# Fitting a helical minibinder to a GerMN domain

The surface covered by this binder ran across several strands of a GerMN domain-containing protein from Pseudonocardiaceae and onto the neighbouring loops. It combined a patch of hydrophobic and aromatic side chains with polar and charged groups nearby.

Target sequence: MKRALVMVALLLAGCGVQPTAPIGGSRATGAVIYLVQDGEVTPVLRPTRHESSKLSALELLAEGATPGGLYTTEVPRELGPRSVDGVTVTVTADVAALSTVAVTQIVCTAAIPQPVTLRGGGQTRGPLSCPV

Starting 68-residue minibinder: MEELLDIYRGLSSDNRLHYIRVAIHMLKRRGIASSEYFRQRFRQMVQQGKSEEEIEAFFKEIIRVLDQ

Predicted starting complex, target first:
């Protein structure tokens, strides 16, 4: 079936993921966020105008998955990313209330391979490394 | 292939690692049997702190498989 051949074009961010606008003559610039597909935390390229910072990637993660699409998320829309200082991520949400899957999504989106500490709601989780 | 390398080289070191993870996932989505081998090798290289040159050579290997 020809679907496997189409998948090569998807890496270029124009084919099966939100089209990426070329910036400065370069191809697909985007944020990689970590969503859930088939029960697995999975990297997904989200097209952006500029190369993403860690904070902007976390903001995109909180926007969630496209309704009706291949991916789901356990990260609340109200995550409220505030800052990333080194590998300390500060959010407004109560990090103790986040599911294990949501924490994995946030940690992987924030950093590889460094352990990440999450702070929010007066609570701390981590340090945790993305399990890749 | 050269276009994928140009994109990769324009990314920060952190974003290069994420881009490789996307490429490995694309191997899995295409049903390529070696995708798990690449995933395990990537984990090891990152844990071992391989150089940027070594990691780029690894990315080149992945795109050659994707081009097949």
């Amino acid at each position: 079936m020809k679907r496997a051949l189409v998948m090569v074009a998807l890496l270029l961010a124009g084919c099966g993921v939100q089209p990426t606008a070329p910036i400065g003559g370069s191809r697909a610039t985007g944020a990689v966020i970590y969503l859930v597909q088939d029960g697995e935390v999975t990297p997904v390229l989200r097209p952006t105008r500029h190369e993403s910072s860690k904070l902007s990637a976390l903001e995109l993660l909180a926007e969630g998955a496209t309704p009706g699409g291949l991916y789901t998320t356990e990260v609340p829309r109200e995550l409220g990313p505030r800052s990333v200082d080194g590998v300390t991520v500060t959010v407004t949400a109560d990090v103790a209330a986040l599911s294990t899957v949501a924490v994995t999504q946030i940690v992987c989106t924030a950093a590889i391979p460094q352990p990440v500490t999450l702070r929010g709601g007066g609570q701390t989780r981590g340090p945790l490394s993305c399990p890749v | 292939m050269e276009e994928l390398l140009d994109i990769y080289r324009g990314l920060s070191s952190d974003n290069r690692l994420h881009y490789i993870r996307v490429a490995i996932h694309m191997l899995k989505r295409r049903g390529i049997a070696s995708s798990e081998y690449f995933r395990q090798r990537f984990r090891q290289m990152v844990q071992q702190g391989k150089s940027e040159e070594e990691i780029e050579a690894f990315f080149k290997e992945i795109i050659r498989v994707l081009d097949q």

All structures and outcomes here came from computation rather than experiment. Each design was built from and compared with the best one so far, called the reference. Residues belong to the binder unless identified as the target's.

## Tyrosine in place of Leu4, arginine in place of Leu17

In this variant, the predicted interaction was greatly weakened, and no reliable binding mode emerged. Leu4 had lacked steady contacts, whereas Leu17 had rested against target Ile112. A charge beside that hydrophobic residue may have hurt, but neither substitution was tested alone.

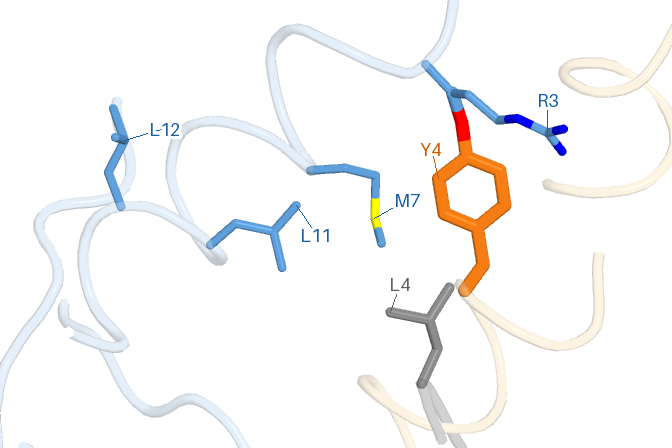
Tyrosine (new, orange) in place of Leu4 (old, gray), with target Met7, Leu11 and Leu12 (blue). Only one of the repeated predictions is pictured each time, with dashes for its possible hydrogen bonds; the text follows the consensus of the predictions, so the two can differ.

## Glutamate in place of Asp14, glycine in place of Tyr19, aspartate in place of Arg30

Predicted binding went sharply downward, leaving the binder's placement uncertain. Asp14 had formed a salt bridge with target Lys54, while the other two had made little contact. Glycine might also have destabilized helix 2, the main binding helix.

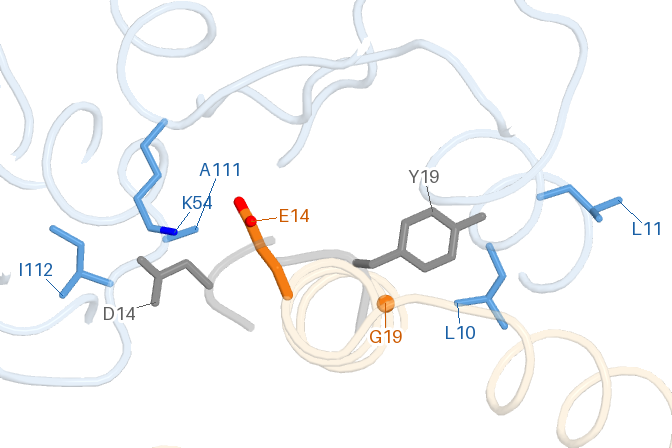
Glutamate in place of Asp14 and glycine in place of Tyr19, with target Leu11 and Lys54.

## Glutamate in place of Arg29, phenylalanine in place of Asp67

The computed verdict was strongly detrimental, with no trustworthy complex. Arg29 had only grazed target Gln37 and Leu70, and Asp67 had no steady partner, so the contacts did not explain the loss.

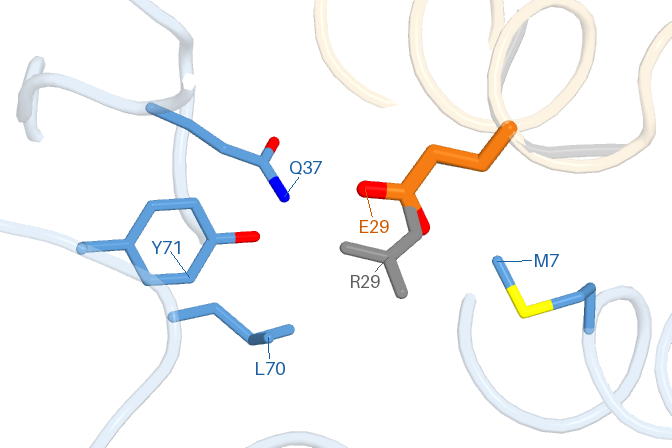
Glutamate in place of Arg29, overlaid on the reference pose, with target Gln37 and Leu70.

## Leucine in place of Phe42

This substitution alone greatly weakened the modelled interaction and left the docking unresolved. Phe42 had merely brushed target Val132, so its ring may have mattered more for supporting the binder's fold.

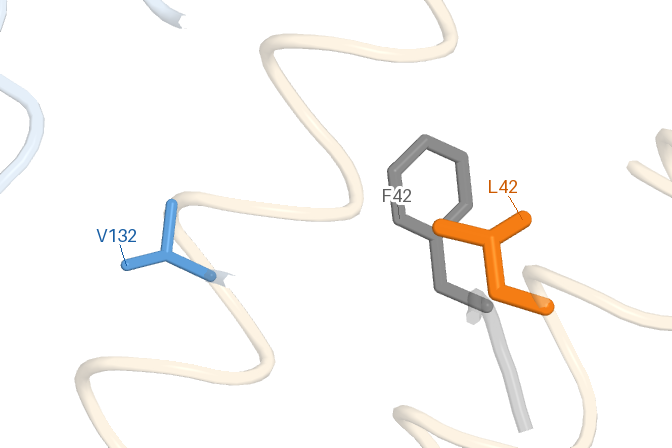
Leucine in place of Phe42, with target Val132.

## Leucine in place of Arg21

With leucine here, predicted binding moved upward. Arginine had lain against target Tyr34, Pro43, Ile112 and Val132; leucine, in a shifted pose, contacted only Ile112. This largely nonpolar patch probably suited a hydrocarbon better than a charge that needs solvation. The design became the reference.

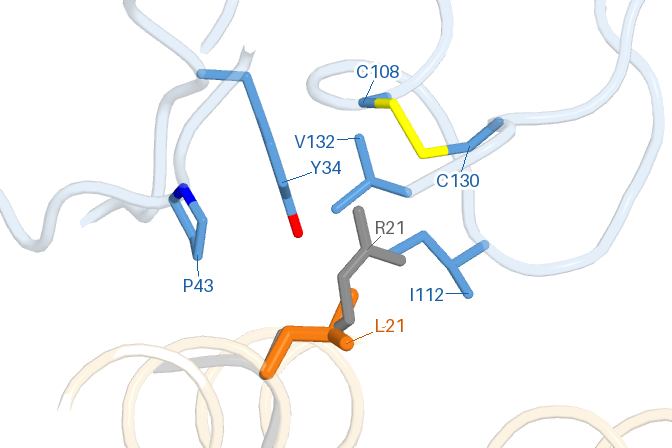
Leucine in place of Arg21, with target Tyr34, Pro43 and Ile112.

## Leucine in place of Tyr19, glutamate in place of Gln44

The prediction judged this pair beneficial, and both were carried forward. Tyr19 had packed against target Leu45, which leucine only skimmed, and position 44 had no steady contact either way. The gain may have come from repositioning, which brought Leu11 against target Glu51 and Leu17 against target Ile112.

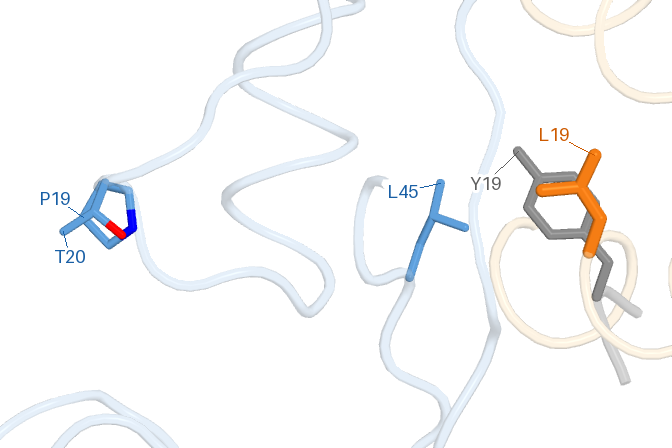
Leucine in place of Tyr19, with target Leu45.

## Alanine in place of Leu21, lysine in place of Arg39

The computed interaction was much weaker. Alanine scarcely reached target Pro43 and Ile112, where leucine had packed, and the binder shifted, costing His18 its hydrogen bond to target Tyr34. Lys39 gained a hydrogen bond to the backbone of target Pro131, apparently too little to compensate.

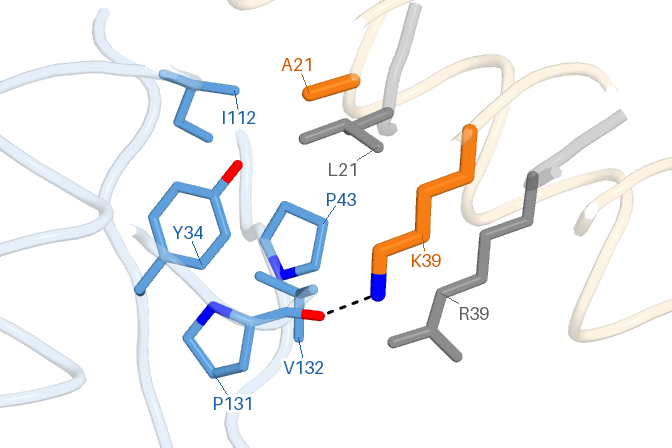
Alanine in place of Leu21 and lysine in place of Arg39, with target Ile112 and Pro131.

## Glutamine in place of His18, arginine in place of Leu21

Expected binding fell steeply, and no dependable pose was found. His18 had packed against target Val32, Tyr34 and Ile112 while hydrogen-bonding to the tyrosine. Losing that ring and restoring the charge at position 21 could both have contributed.

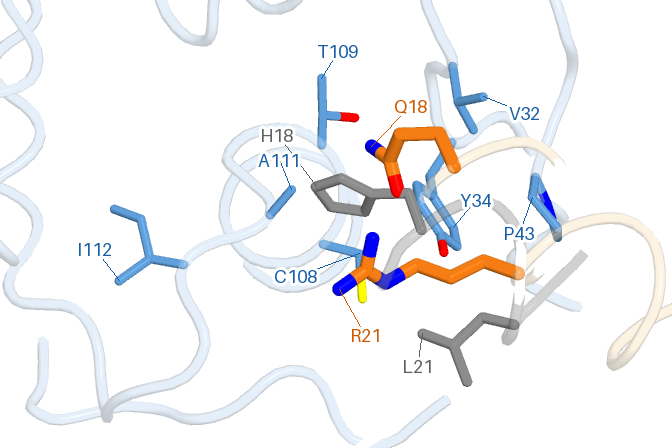
Glutamine in place of His18 and arginine in place of Leu21, with target Val32, Tyr34 and Ile112.

## Glutamate in place of Leu19, proline in place of Leu21

The modelled effect was highly detrimental, with no convincing placement. Leu21 had contacted target Pro43 and Ile112, and Leu19 had grazed target Val32 and Leu45. Proline probably disrupted helix 2, while glutamate would have suited those nonpolar neighbours poorly.

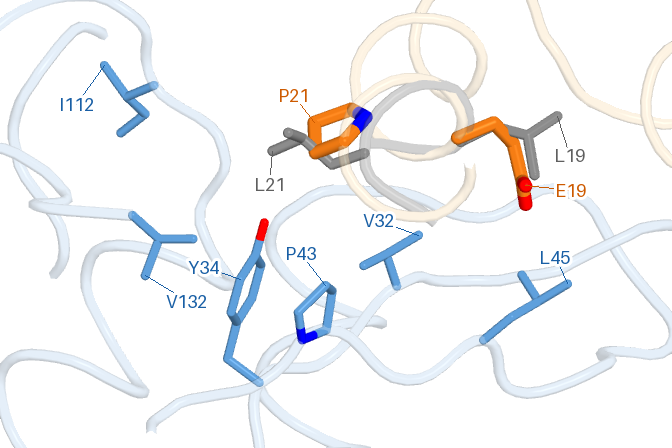
Glutamate in place of Leu19 and proline in place of Leu21, with target Pro43, Leu45 and Ile112.

## Arginine in place of Asp14

This charge reversal greatly weakened the predicted interaction. The salt bridge to target Lys54 gave way to packing against that lysine and a hydrogen bond to the backbone of target Ser52. The binder also moved, and Phe42 left target Ile112; these losses seemingly outweighed the gains.

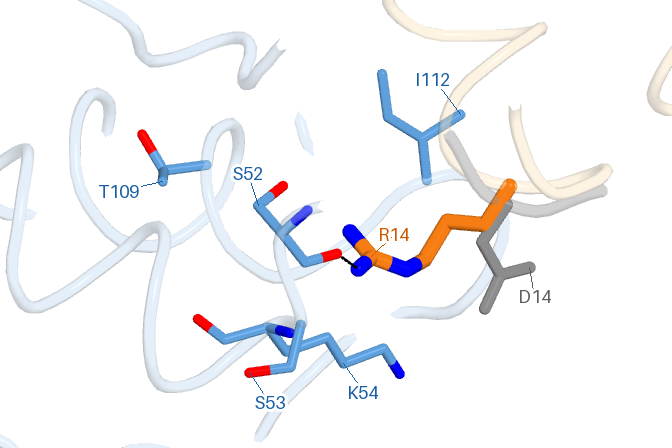
Arginine in place of Asp14, with target Ser52 and Lys54.

## Tyrosine in place of His18, phenylalanine in place of Val22

Computed binding dropped sharply, without a credible complex. His18 and Val22 had both rested on target Val32, with Val22 also meeting target Pro43. Larger side chains may have overcrowded this central region.

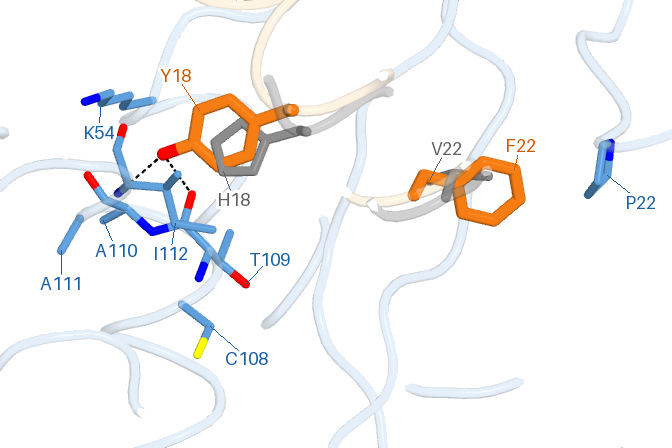
Tyrosine in place of His18 and phenylalanine in place of Val22, with target Thr109 and Ile112.

## Leucine in place of Arg39

The predicted effect was inconsequential, and the reference stayed. Leucine only brushed target Val132, where arginine had packed, but Arg43 gained a hydrogen bond to that valine's backbone, possibly offsetting the loss.

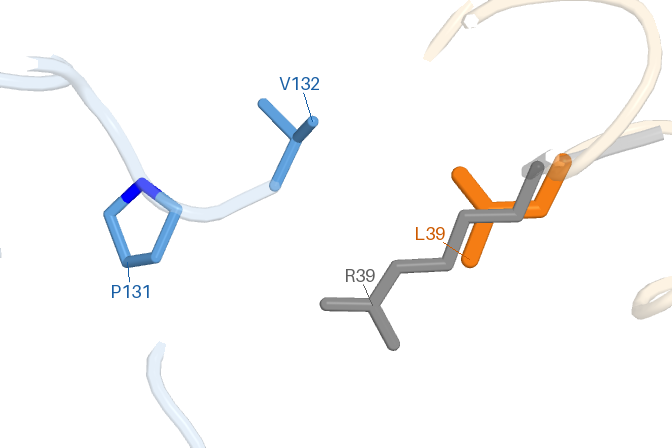
Leucine in place of Arg39, with target Pro131 and Val132.

## Glycine in place of Lys28, isoleucine in place of Arg29

In this design, the modelled interaction was far weaker. Lys28 and Arg29 had formed salt bridges with target Glu40 and Asp38, respectively, and neither replacement held a steady contact. Charge pairing along this acidic edge therefore appeared valuable, although glycine may also have loosened the helix.

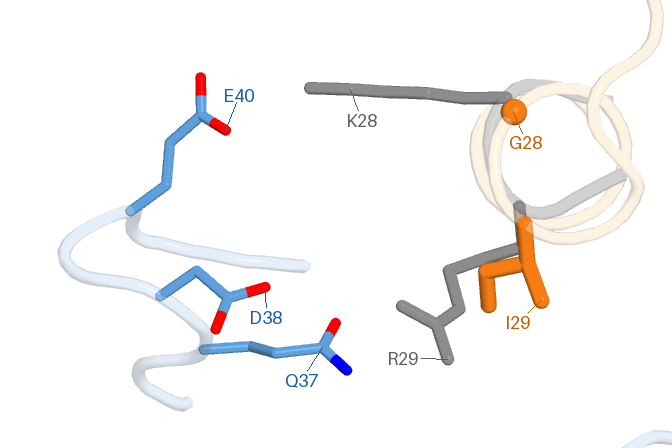
Glycine in place of Lys28 and isoleucine in place of Arg29, with target Asp38 and Glu40.

## Glutamate in place of Asp14, phenylalanine in place of both Leu17 and Val22

The direction of predicted binding was steeply downward. Glu14 kept the salt bridge to target Lys54, Phe17 additionally reached target Pro113, and Phe22 extended to target Val44 and Leu45. However, the pose shifted, and Leu11 and Ser12 lost contacts with target Glu51. The added bulk may have displaced the binder's loop.

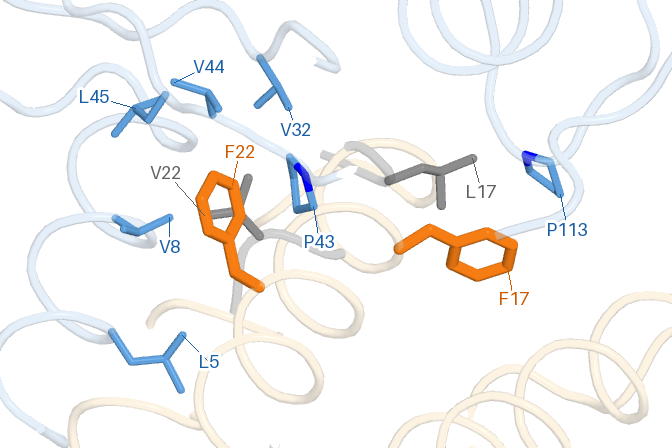
Phenylalanine in place of both Leu17 and Val22, with target Val32, Leu45 and Pro113.

## Asparagine in place of Ser12, arginine in place of Met26

The computed verdict was beneficial, and both substitutions entered the reference. Asn12 kept serine's hydrogen bonds to target Glu51 and added packing against it, while Asn15 lost its own packing there. Position 26 made only glancing contacts before and after, and neither substitution could be credited separately.

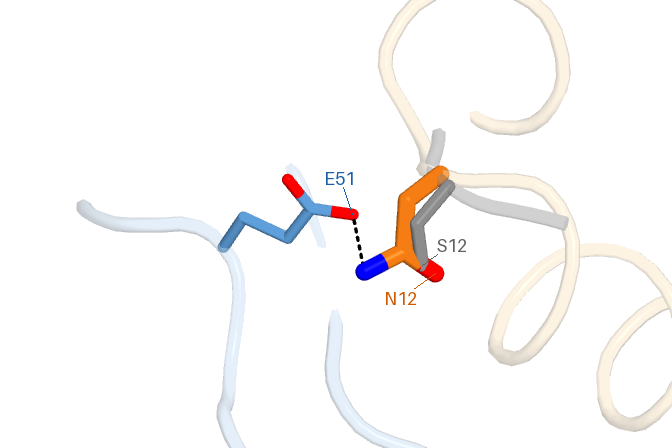
Asparagine in place of Ser12, with target Glu51.

## Threonine in place of Ile7, arginine in place of Asp14, tyrosine in place of Leu19

The predicted interaction was strengthened, and all three were kept. Arg14 hydrogen-bonded to target Ser52 and the backbone of target Ser53. Tyr19 packed against target Leu45, as leucine had. Position 7 lost its packing against target Thr29, while Leu11 settled onto target Gly30 and Leu45.

Arginine alone had fared badly at position 14 when it replaced a salt bridge. In this reference, Asp14 had hardly touched target Lys54, so there was perhaps less to lose, though the accompanying substitutions may also have mattered.

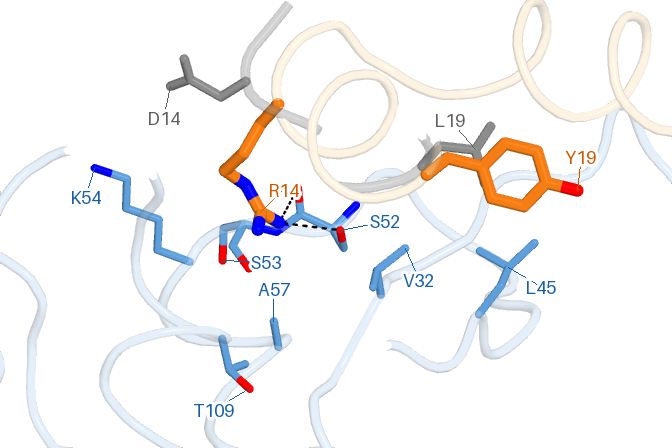
Arginine in place of Asp14 and tyrosine in place of Leu19, with target Leu45, Ser52 and Ser53.

## Serine in place of Asn12, glutamate in place of Gln47

Expected binding stayed about level, and neither substitution was kept. Serine gave up asparagine's hydrogen bonds to target Glu51 and Ser52, while position 47 remained without a steady partner. Those bonds seemed dispensable in this background.

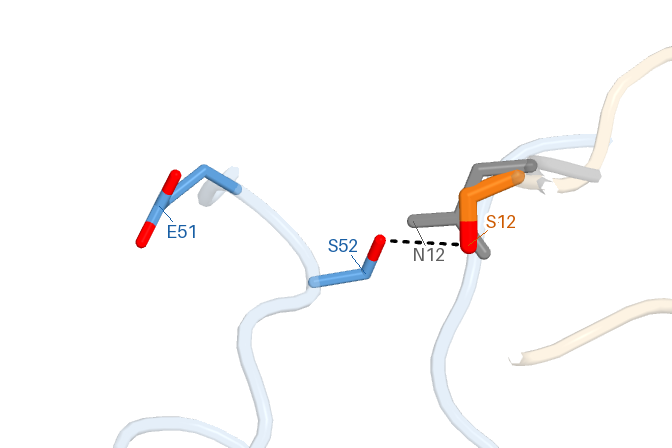
Serine in place of Asn12, with target Glu51 and Ser52.

## Glutamine in place of Arg14, tryptophan in place of Tyr19

This pair was predicted to be strongly detrimental. In a shifted pose, position 14 abandoned target Ser52 through Lys54 for target Ala111 and Ile112. Tryptophan only grazed target Leu45, and Leu11 lost its packing, suggesting that this end of the interface had come unseated.

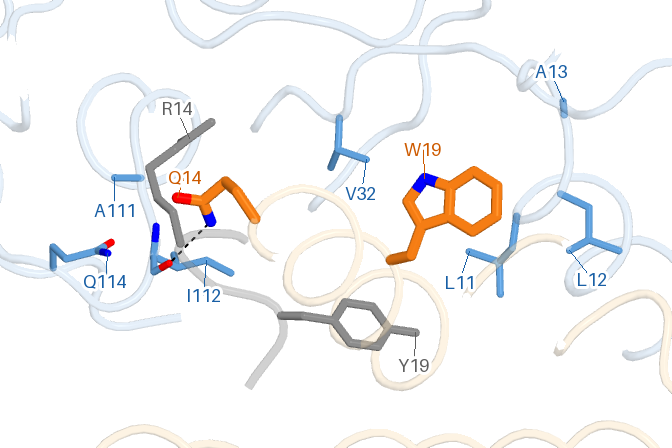
Glutamine in place of Arg14 and tryptophan in place of Tyr19, with target Val32, Ala111 and Ile112.

## Tryptophan in place of Val22

With tryptophan here, the computed interaction was greatly weakened. It retained contact with target Pro43 but lost target Val32, and Leu11 and Asn12 shed contacts too. As with phenylalanine earlier, the ring was probably too large for this position.

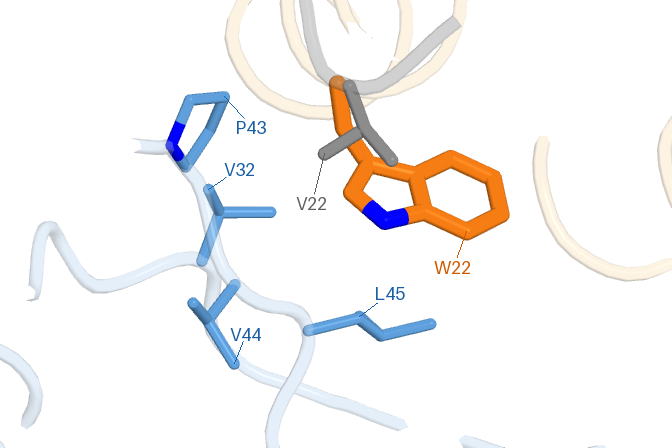
Tryptophan in place of Val22, with target Val32 and Pro43.

## The best design and what the target preferred

The best design came from the combined substitutions at positions 7, 14 and 19, and its predicted binding was far better than the start's. It differed from the start by Thr7, Asn12, Arg14, Leu21, Arg26 and Glu44, and its interface was modelled with confidence.

Final sequence: MEELLDTYRGLNSRNRLHYILVAIHRLKRRGIASSEYFRQRFREMVQQGKSEEEIEAFFKEIIRVLDQ

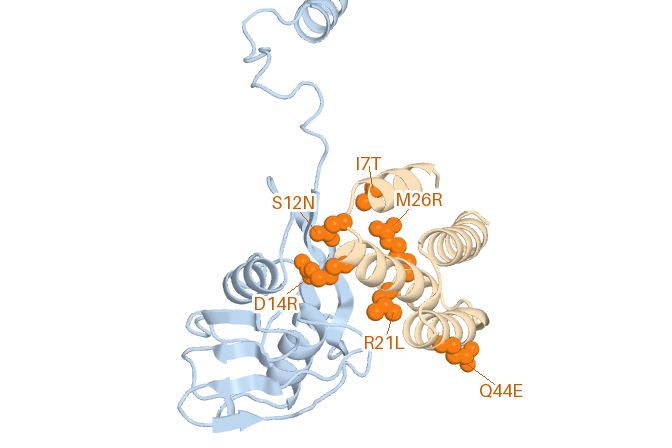
The final complex, with the target pale blue, the binder pale orange and side chains that differ from the start as orange spheres.

The predictions favored an interface carried by helix 2, with moderately sized side chains at its centre. These were histidine at 18 to hydrogen-bond with target Tyr34, leucine at 21 against target Ile112, and compact valine at 22 against target Val32 and Pro43. His25, Phe42 and Val46 supplied surrounding packing, and position 19 accepted tyrosine or leucine beside target Leu45.

At the edges, they favored positive charges at 28 and 29 opposite target Glu40 and Asp38, and a small polar residue at 12. Position 14 depended on context, with either aspartate pairing with target Lys54 or arginine bonding to target Ser52 and Ser53.

The clearest things to avoid were large aromatics at 22, arginine at 21 and leucine at 42. Designs with glycine or proline in helix 2 also fared poorly, though always alongside other substitutions.